A binder for this TfoX C-terminal domain-containing protein from bacteria faces a chemically mixed site, where loops with exposed backbone and a charged arginine lie beside tryptophans and other greasy side chains. Polar groups give up water when they are buried and need partners in return, while hydrophobic groups need a close fit.

The target sequence is: MHDELLSLRNLGKTSVQWLHASGIHTAADLRRLGAVSSYRAVKSRGFGASKVLLYAIEGALRDVPWQQLPAPLKEQLNRSLSDERDN

The starting design, a 90-residue minibinder, is: SEEAFEAKIIILSIIITILEIPQSIVRAELRRLEAEAAAGGTAEVRRKIRRTRRILNTLDGKKDMYDNDKSNTQHDLARARRERRAAGQQ

Folding the sequences together gives this model.
């Protein structure tokens, strides 16, 4: 079976397994939730995700390597994560 | 270059494979401790569970980083190959 998330840039086997276990299965799911909410869902399940996953998801949605995300964007993502208002 | 991407993929695959060994060991230890706790474990067992889970989370995070870097490098390699074929047709 084709796994839509595995076809996205940045998202390897571990990330995709965590996303599926967190109820996130398609690129549409990922885009609807966004990187911050998706990362929180994975973390709330107790998986050992680091900020690499947060950046990997944002890069996947933008088709950009996560290492090449601009620093202001990374700062914005971290600020959104710290606000803890996504529920 | 294509050669650099190919070399990086090989290196990342080796690192991932090596990381799977301690992951497997720590995961098995965590399962044993969790079973002991479910059967009436002590405060010491619960402390070991927390410590072991922290170790596992660190290993899982490292493997995730390398898995994602490998995925990214595979996409770069595929793009470079497409661009080379397109240029060679002109």
């Amino acid at each position: 079976m084709h796994d839509e998330l595995l076809s996205l840039r940045n998202l390897g086997k571990t990330s995709v397994q965590w996303l599926h276990a967190s109820g996130i299965h398609t690129a549409a799911d990922l885009r609807r939730l966004g990187a911050v909410s998706s990362y929180r869902a994975v973390k709330s399940r107790g998986f050992g995700a680091s900020k690499v996953l947060l950046y990997a998801i944002e890069g996947a949605l933008r088709d950009v390597p996560w290492q090449q995300l601009p620093a202001p964007l990374k700062e914005q993502l971290n600020r959104s994560l710290s606000d803890e208002r996504d529920n | 270059s294509e050669e650099a991407f190919e070399a990086k993929i090989i290196i990342l695959s080796i690192i991932i494979t090596i990381l799977e060994i301690p992951q497997s060991i720590v995961r098995a230890e965590l399962r044993r401790l969790e079973a002991e706790a479910a059967a009436g474990g002590t405060a010491e067992v619960r402390r070991k569970i927390r410590r072991t889970r922290r170790i596992l989370n660190t290993l899982d995070g490292k493997k995730d980083m390398y898995d994602n870097d490998k995925s990214n490098t595979q996409h770069d390699l595929a793009r470079a190959r497409r661009e080379r074929r397109a240029a060679g047709q002109q």

All structures and shifts in binding described here come from computation, not measurement. Each mutant is built on and compared with the template, the best design so far. Changes are always to the binder, which meets the target through its second helix.

## Positions 57, 63 and 71

What do N57→R, K63→R and S71→D do together? N57 rests against target G48, K63 grazes target T14, and S71 lies against target N10 while hydrogen-bonding to the L11 backbone.

The mutant underperforms in silico. R57 still meets target G48 and D71 bonds to the target's N10 and L11 backbone, but R63 sits near the like charge of target K13, and binder M65 loses target W66. Repulsion may contribute, though no single change can be blamed.

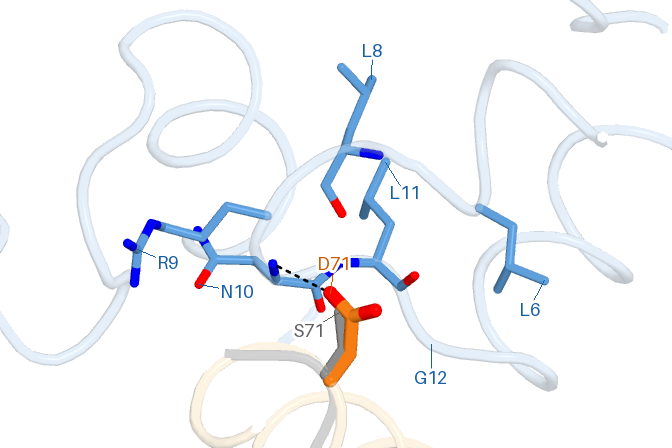
S71→D near target N10, L11 and G12, with the old side chain gray, the new one orange and target residues blue. In every panel, a dashed line is a polar contact in that particular model; only those that persist from model to model count as bonds in the text.

## Positions 61, 67 and 76

How does the design respond to G61→A, D67→E and D76→S? G61 brushes target W18, G48 and S50. D67 touches target G12 and hydrogen-bonds to T14, and D76 forms a salt bridge with target R9.

This combination outperforms in silico and becomes the template. A61 remains peripheral, E67 keeps the bonds to target T14, and S76 hydrogen-bonds to target R9. Binder H75 gains a bond to that arginine's backbone, which may help, but the credit cannot be divided among the changes.

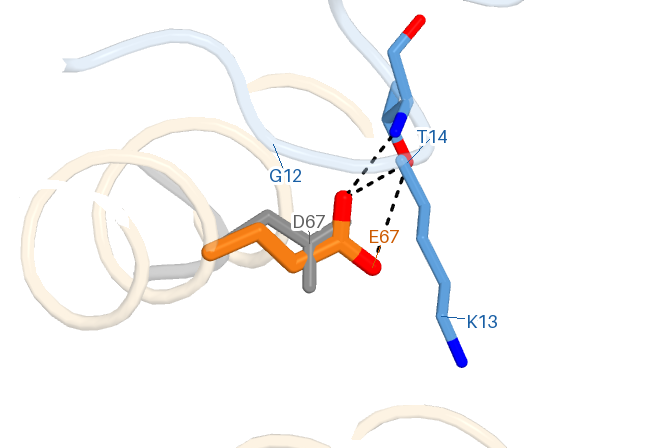
D67→E beside target G12, K13 and T14.

## Methionine at 60

Binder D60 lies against target W18. What follows from D60→M?

In silico, the mutant underperforms. M60 lies against the same tryptophan and finds no new partner, so the contacts do not explain the decline.

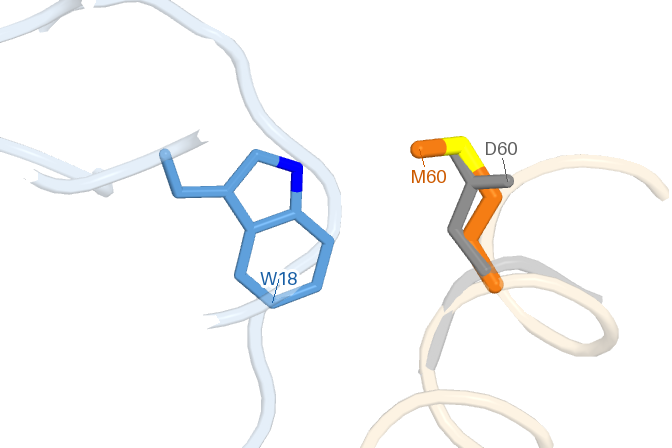
D60→M beside target W18.

## Tyrosine at 64

Binder D64 nestles against target T14 and W18 and hydrogen-bonds to the side chain and backbone of S15. How does D64→Y fare?

It underperforms by a wide margin in silico. Y64 reaches target A49 and bonds to S50, but the bonds to S15 vanish, as does binder H75's bond to the target R9 backbone. The new contacts apparently cannot replace a short carboxylate's grip on S15.

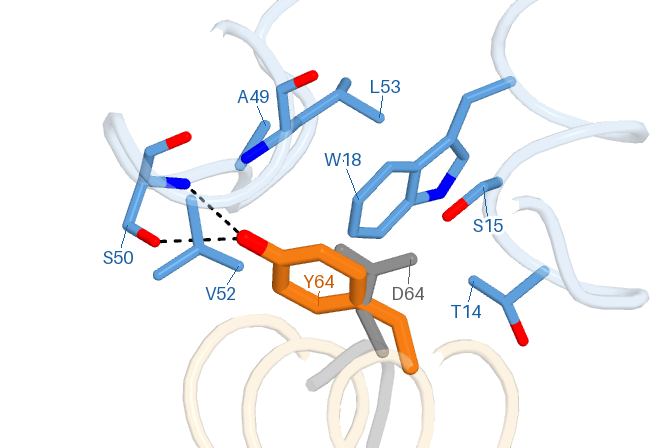
D64→Y among target T14, S15, W18 and S50.

## Leucine at 64

What about D64→L, which puts a similarly sized hydrocarbon where the aspartate bonds to target S15?

The mutant underperforms in silico, though less severely than the tyrosine. L64 touches target T14, S15, W18, V52 and L53 but cannot hydrogen-bond. Both replacements lose the S15 bonds and binder H75's bond to target R9, suggesting that this polar network matters more than extra packing.

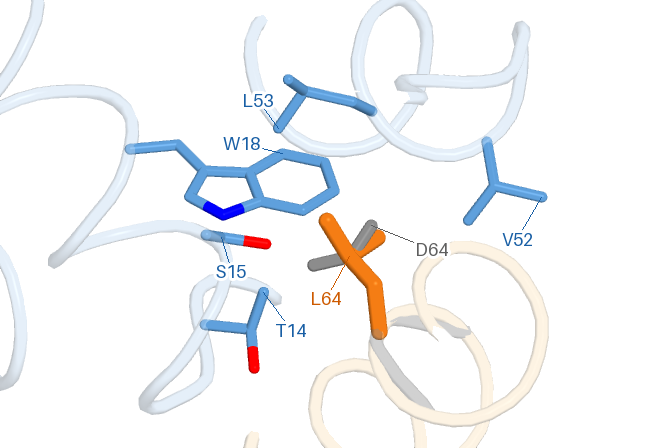
D64→L among target S15, W18, V52 and L53.

## Positions 57, 65 and 67

What comes of N57→Q, M65→F and E67→D? N57 touches target G48, M65 sits against target V52 and W66, and E67 bonds to target T14.

The mutant matches the template in silico and is not adopted. Q57 and F65 keep the same partners, D67 holds target T14 while touching G12, and binder K63 gains a bond to T14. These changes probably preserve each position's role.

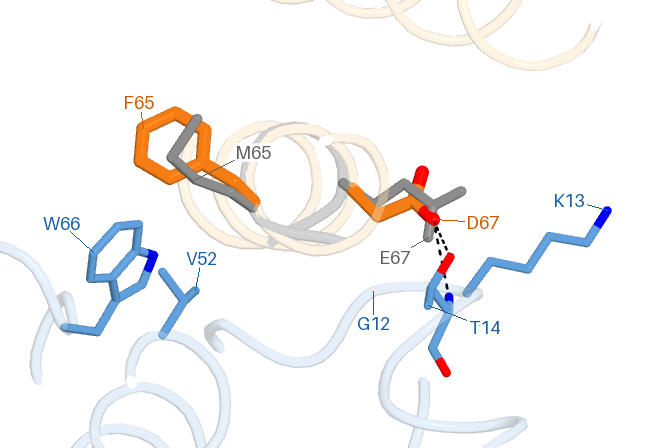
E67→D and M65→F with target G12, T14, V52 and W66.

## Serine at 72

Binder N72 hydrogen-bonds to target R9 and leans on R9 and P65. What is the effect of N72→S?

The mutant outperforms in silico and takes over as the template. S72 bonds to target R9 and N10, also engages R9 through its own backbone, and still touches P65, although binder D69 loses its bond to target Q67. A smaller side chain probably lets the helix settle more closely against the loop.

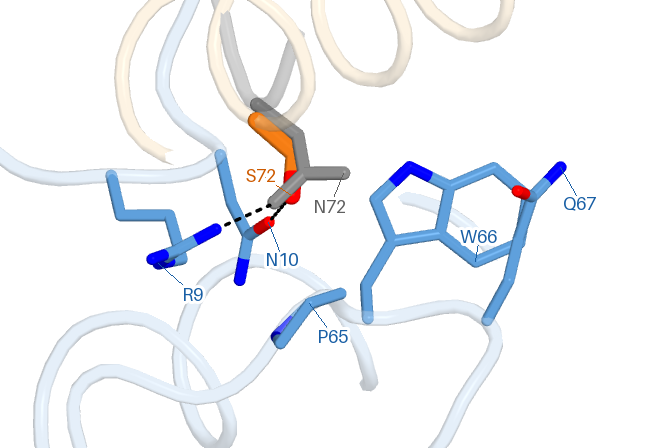
N72→S near target R9, N10 and P65.

## Isoleucine at 60

In this template, binder D60 only skims target T14 and W18. Does D60→I make a difference?

Performance in silico is about level, so the template stays. I60 lies against target W18, but as with methionine, a greasy contact here brings no predicted gain.

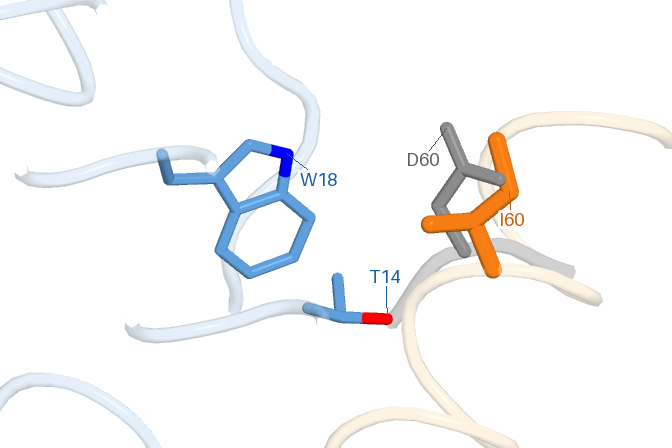
D60→I near target T14 and W18.

## Positions 30, 71 and 76

How do L30→F, S71→N and S76→D combine? L30, in the binder's first helix, has no lasting target contact. S71 bonds to the backbone of target L8, N10 and L11, and S76 to target R9.

The mutant ties with the template in silico and is set aside. F30 stays out of the interface, N71 keeps the bonds to target N10 and L11 but not L8, and D76 forms a salt bridge with target R9. Binder S72 loses packing against target R9 and P65, so gains and losses may cancel.

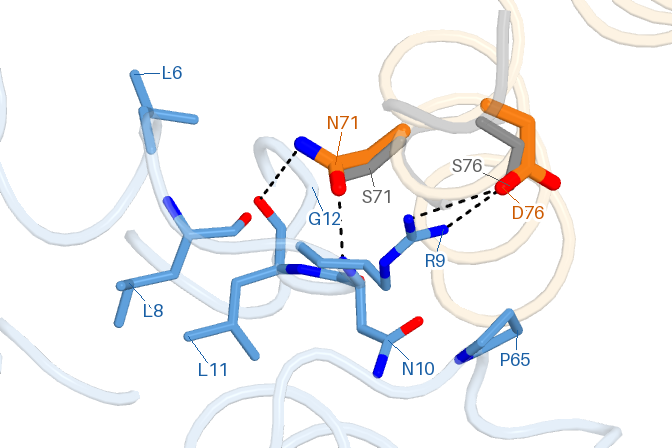
S71→N and S76→D with target L8, R9, N10 and L11.

## Aspartate at 68

Binder N68 rests on target N10 and hydrogen-bonds to S15 and the G12 backbone. What happens with N68→D?

The mutant heavily underperforms in silico. D68 still touches target N10 but loses those bonds. Aspartate has nearly the same shape, yet its side chain cannot donate a hydrogen bond and is costly to bury, which suggests that the neutral amide is needed.

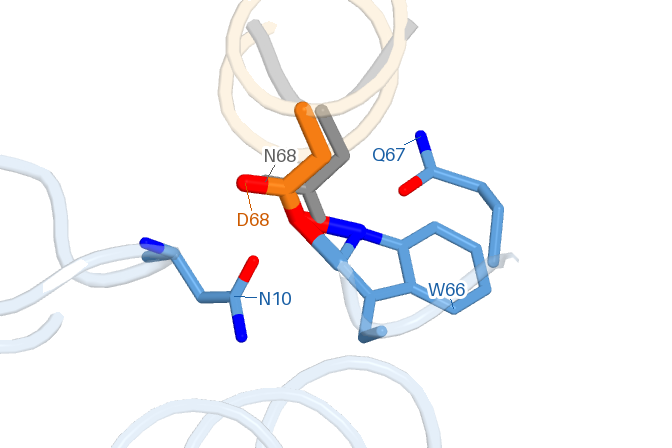
N68→D near target N10, W66 and Q67, with the old binder overlaid on the new pose.

## Positions 60, 65 and 72

What results from D60→E, M65→L and S72→K? D60 skims target T14 and W18, M65 contacts target V52 and W66, and S72 fits against target R9, N10 and P65.

In silico this mutant underperforms badly, and no reliable bound arrangement emerges. A long, positive lysine beside target R9 is a plausible cause, but the changes are not separated.

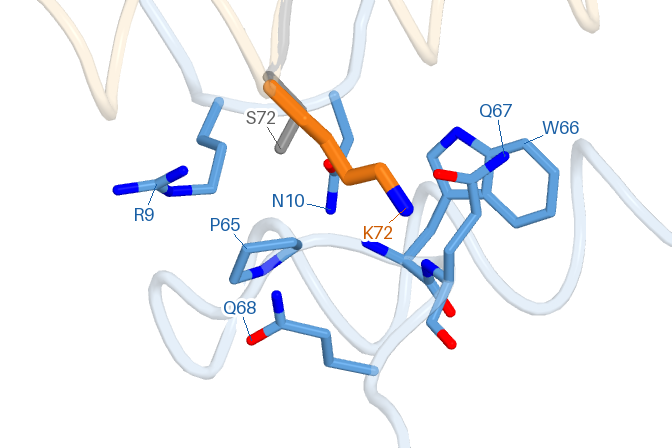
S72→K near target R9, N10 and P65, with the mutant overlaid on the template's pose.

## Tyrosine at 68

What does N68→Y do in place of the amide that bonds to target G12 and S15?

It greatly underperforms in silico. Y68 turns to target V52, L53, A56 and W66, abandoning those bonds, and binder D64 loses its hold on target T14 and the S15 backbone. New bonds from binder D69 to target W66 and Q67 do not compensate. As with aspartate, losing the amide's bonds is the likely cost.

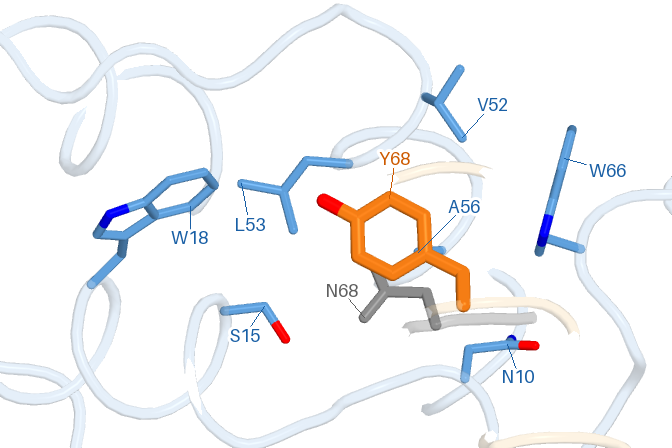
N68→Y among target S15, V52, L53, A56 and W66.

## Alanine at 72

Binder S72 hydrogen-bonds to target R9 and N10. How does S72→A, which removes the hydroxyl, compare?

The two perform comparably in silico, and serine stays. A72 keeps only the contact with target P65. Serine's advantage over asparagine therefore seems to owe more to small size than to hydrogen bonding.

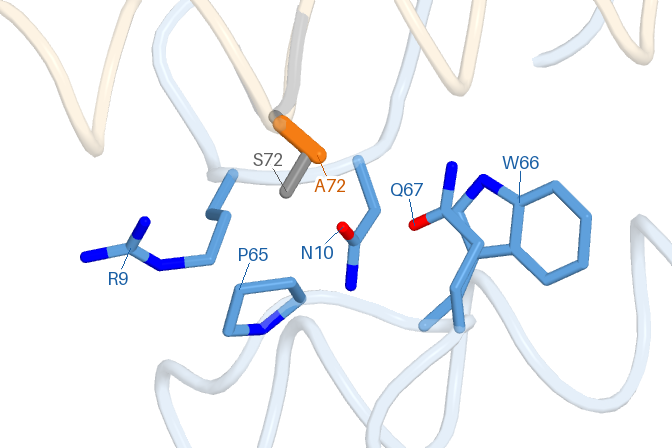
S72→A near target R9, N10 and P65.

## Arginine at 75

Binder H75 lies along target R9 and bonds to the S7 and R9 backbone. What does H75→R bring?

The mutant underperforms drastically in silico, with no trustworthy model of the complex. Arginine may be too long to reproduce the backbone bonds, and it would put positive charge beside target R9.

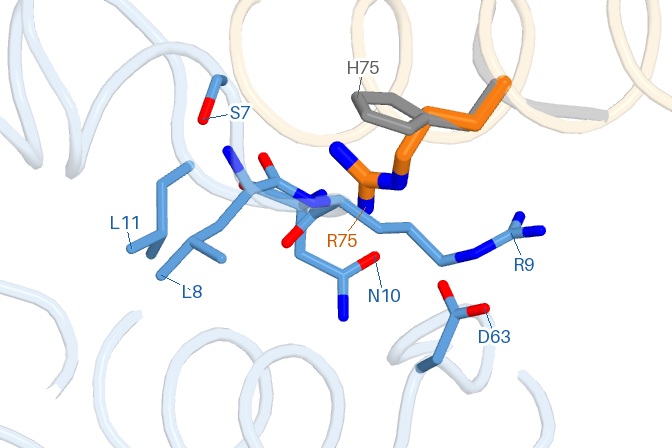
H75→R near target S7, L8 and R9, with the mutant overlaid on the template's pose.

## Positions 61, 69 and 75

What follows from A61→S, D69→I and H75→D? A61 grazes target G48 and S50, D69 grazes target W66 and Q67, and H75 holds the target's S7 and R9 backbone.

Together they underperform by a large margin in silico. S61 remains marginal and I69 meets target W66, while D75 touches target R9 without the backbone bonds. Binder M65 also loses target W66. Losing the histidine may be responsible, as with arginine, though the other changes could contribute.

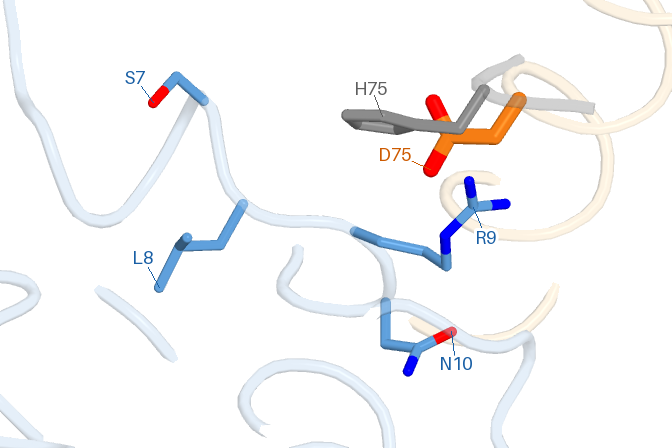
H75→D beside target S7, R9 and N10.

## Aspartate at 76

Binder S76 hydrogen-bonds to target R9. What does S76→D do alone?

It draws level in silico, leaving the template in place. D76 restores the salt bridge, while binder S72 loses packing against target R9 and N10. Either kind of partner seems to satisfy the arginine.

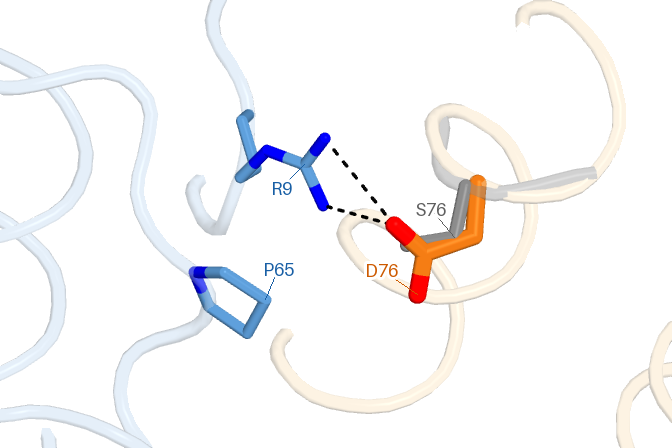
S76→D near target R9 and P65.

## Aspartate at 67

Binder E67 bonds to the side chain and backbone of target T14. Does E67→D alone matter?

There is little difference in silico, and glutamate stays. D67 keeps those bonds and touches target G12, so either acid appears adequate. Since neither this reversal nor the one at 76 hurts, the earlier gain may involve G61→A, but that change is never tested alone.

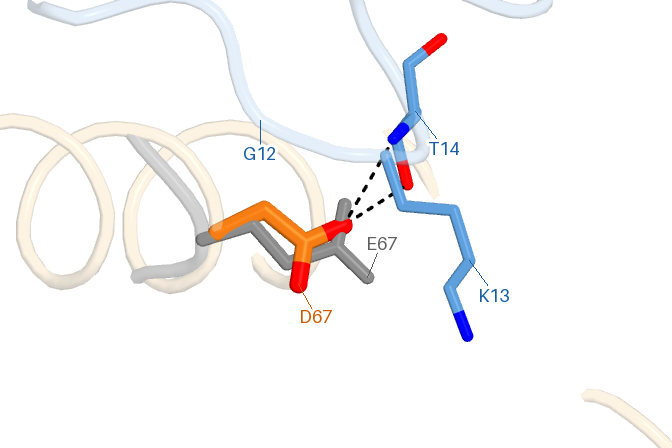
E67→D beside target G12, K13 and T14.

## Positions 64, 71 and 72

How do D64→Y, S71→L and S72→Y fare together? D64 bonds to target S15, S71 to the target's L8, N10 and L11 backbone, and S72 to target R9 and N10.

The mutant severely underperforms in silico and yields no dependable bound structure. D64→Y is already costly alone, and bulk at 71 and 72 probably crowds the target loop as well.

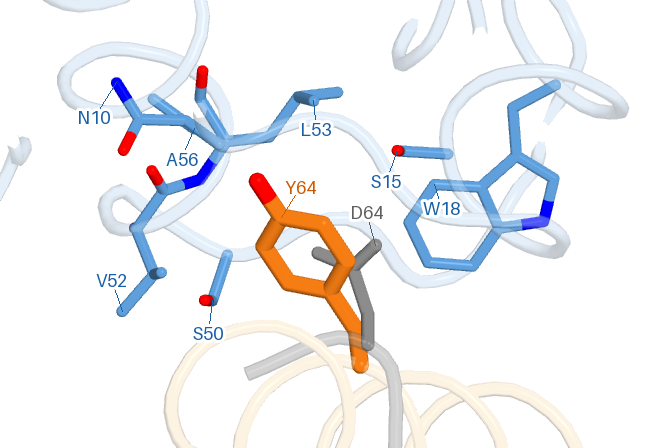
D64→Y among target S15, W18, S50 and V52.

## What the target asks of a binder

The best design carries G61→A, D67→E, N72→S and D76→S, and is predicted to bind far better than the starting design, with a confidently modelled interface.

Its sequence is: SEEAFEAKIIILSIIITILEIPQSIVRAELRRLEAEAAAGGTAEVRRKIRRTRRILNTLDAKKDMYENDKSSTQHSLARARRERRAAGQQ

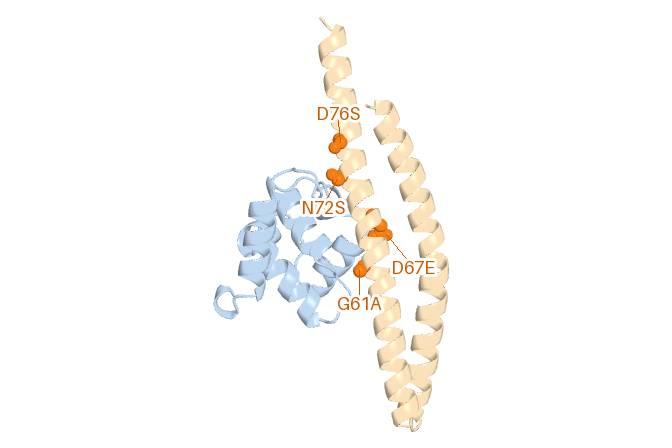
The final complex, with the target pale blue, the binder pale orange and side chains that differ from the start as orange spheres.

The predictions favor a helix whose compact polar side chains pair with the target's stretch from S7 to S15. Binder D64 and N68 appear central, the carboxylate bonding to target S15 and the neutral amide to S15 and the G12 backbone. Binder H75 and S71 hold the backbone of the target loop, and position 72 does best with a small residue, serine or alanine.

There is more latitude at binder position 67, where either acid serves target T14, and at 76, where serine or aspartate serves target R9. Binder M65 supplies hydrophobic contact with target V52 and W66, and phenylalanine seems tolerated there, though only tested alongside other changes.

The predictions argue against trading the hydrogen bonds at binder positions 64 and 68 for greasy packing, placing an acid at 68, or replacing H75, and they offer no reward for a hydrophobic residue at 60. Less certainly, they discourage bulk at 71 and 72 and long positive side chains near target R9 and K13.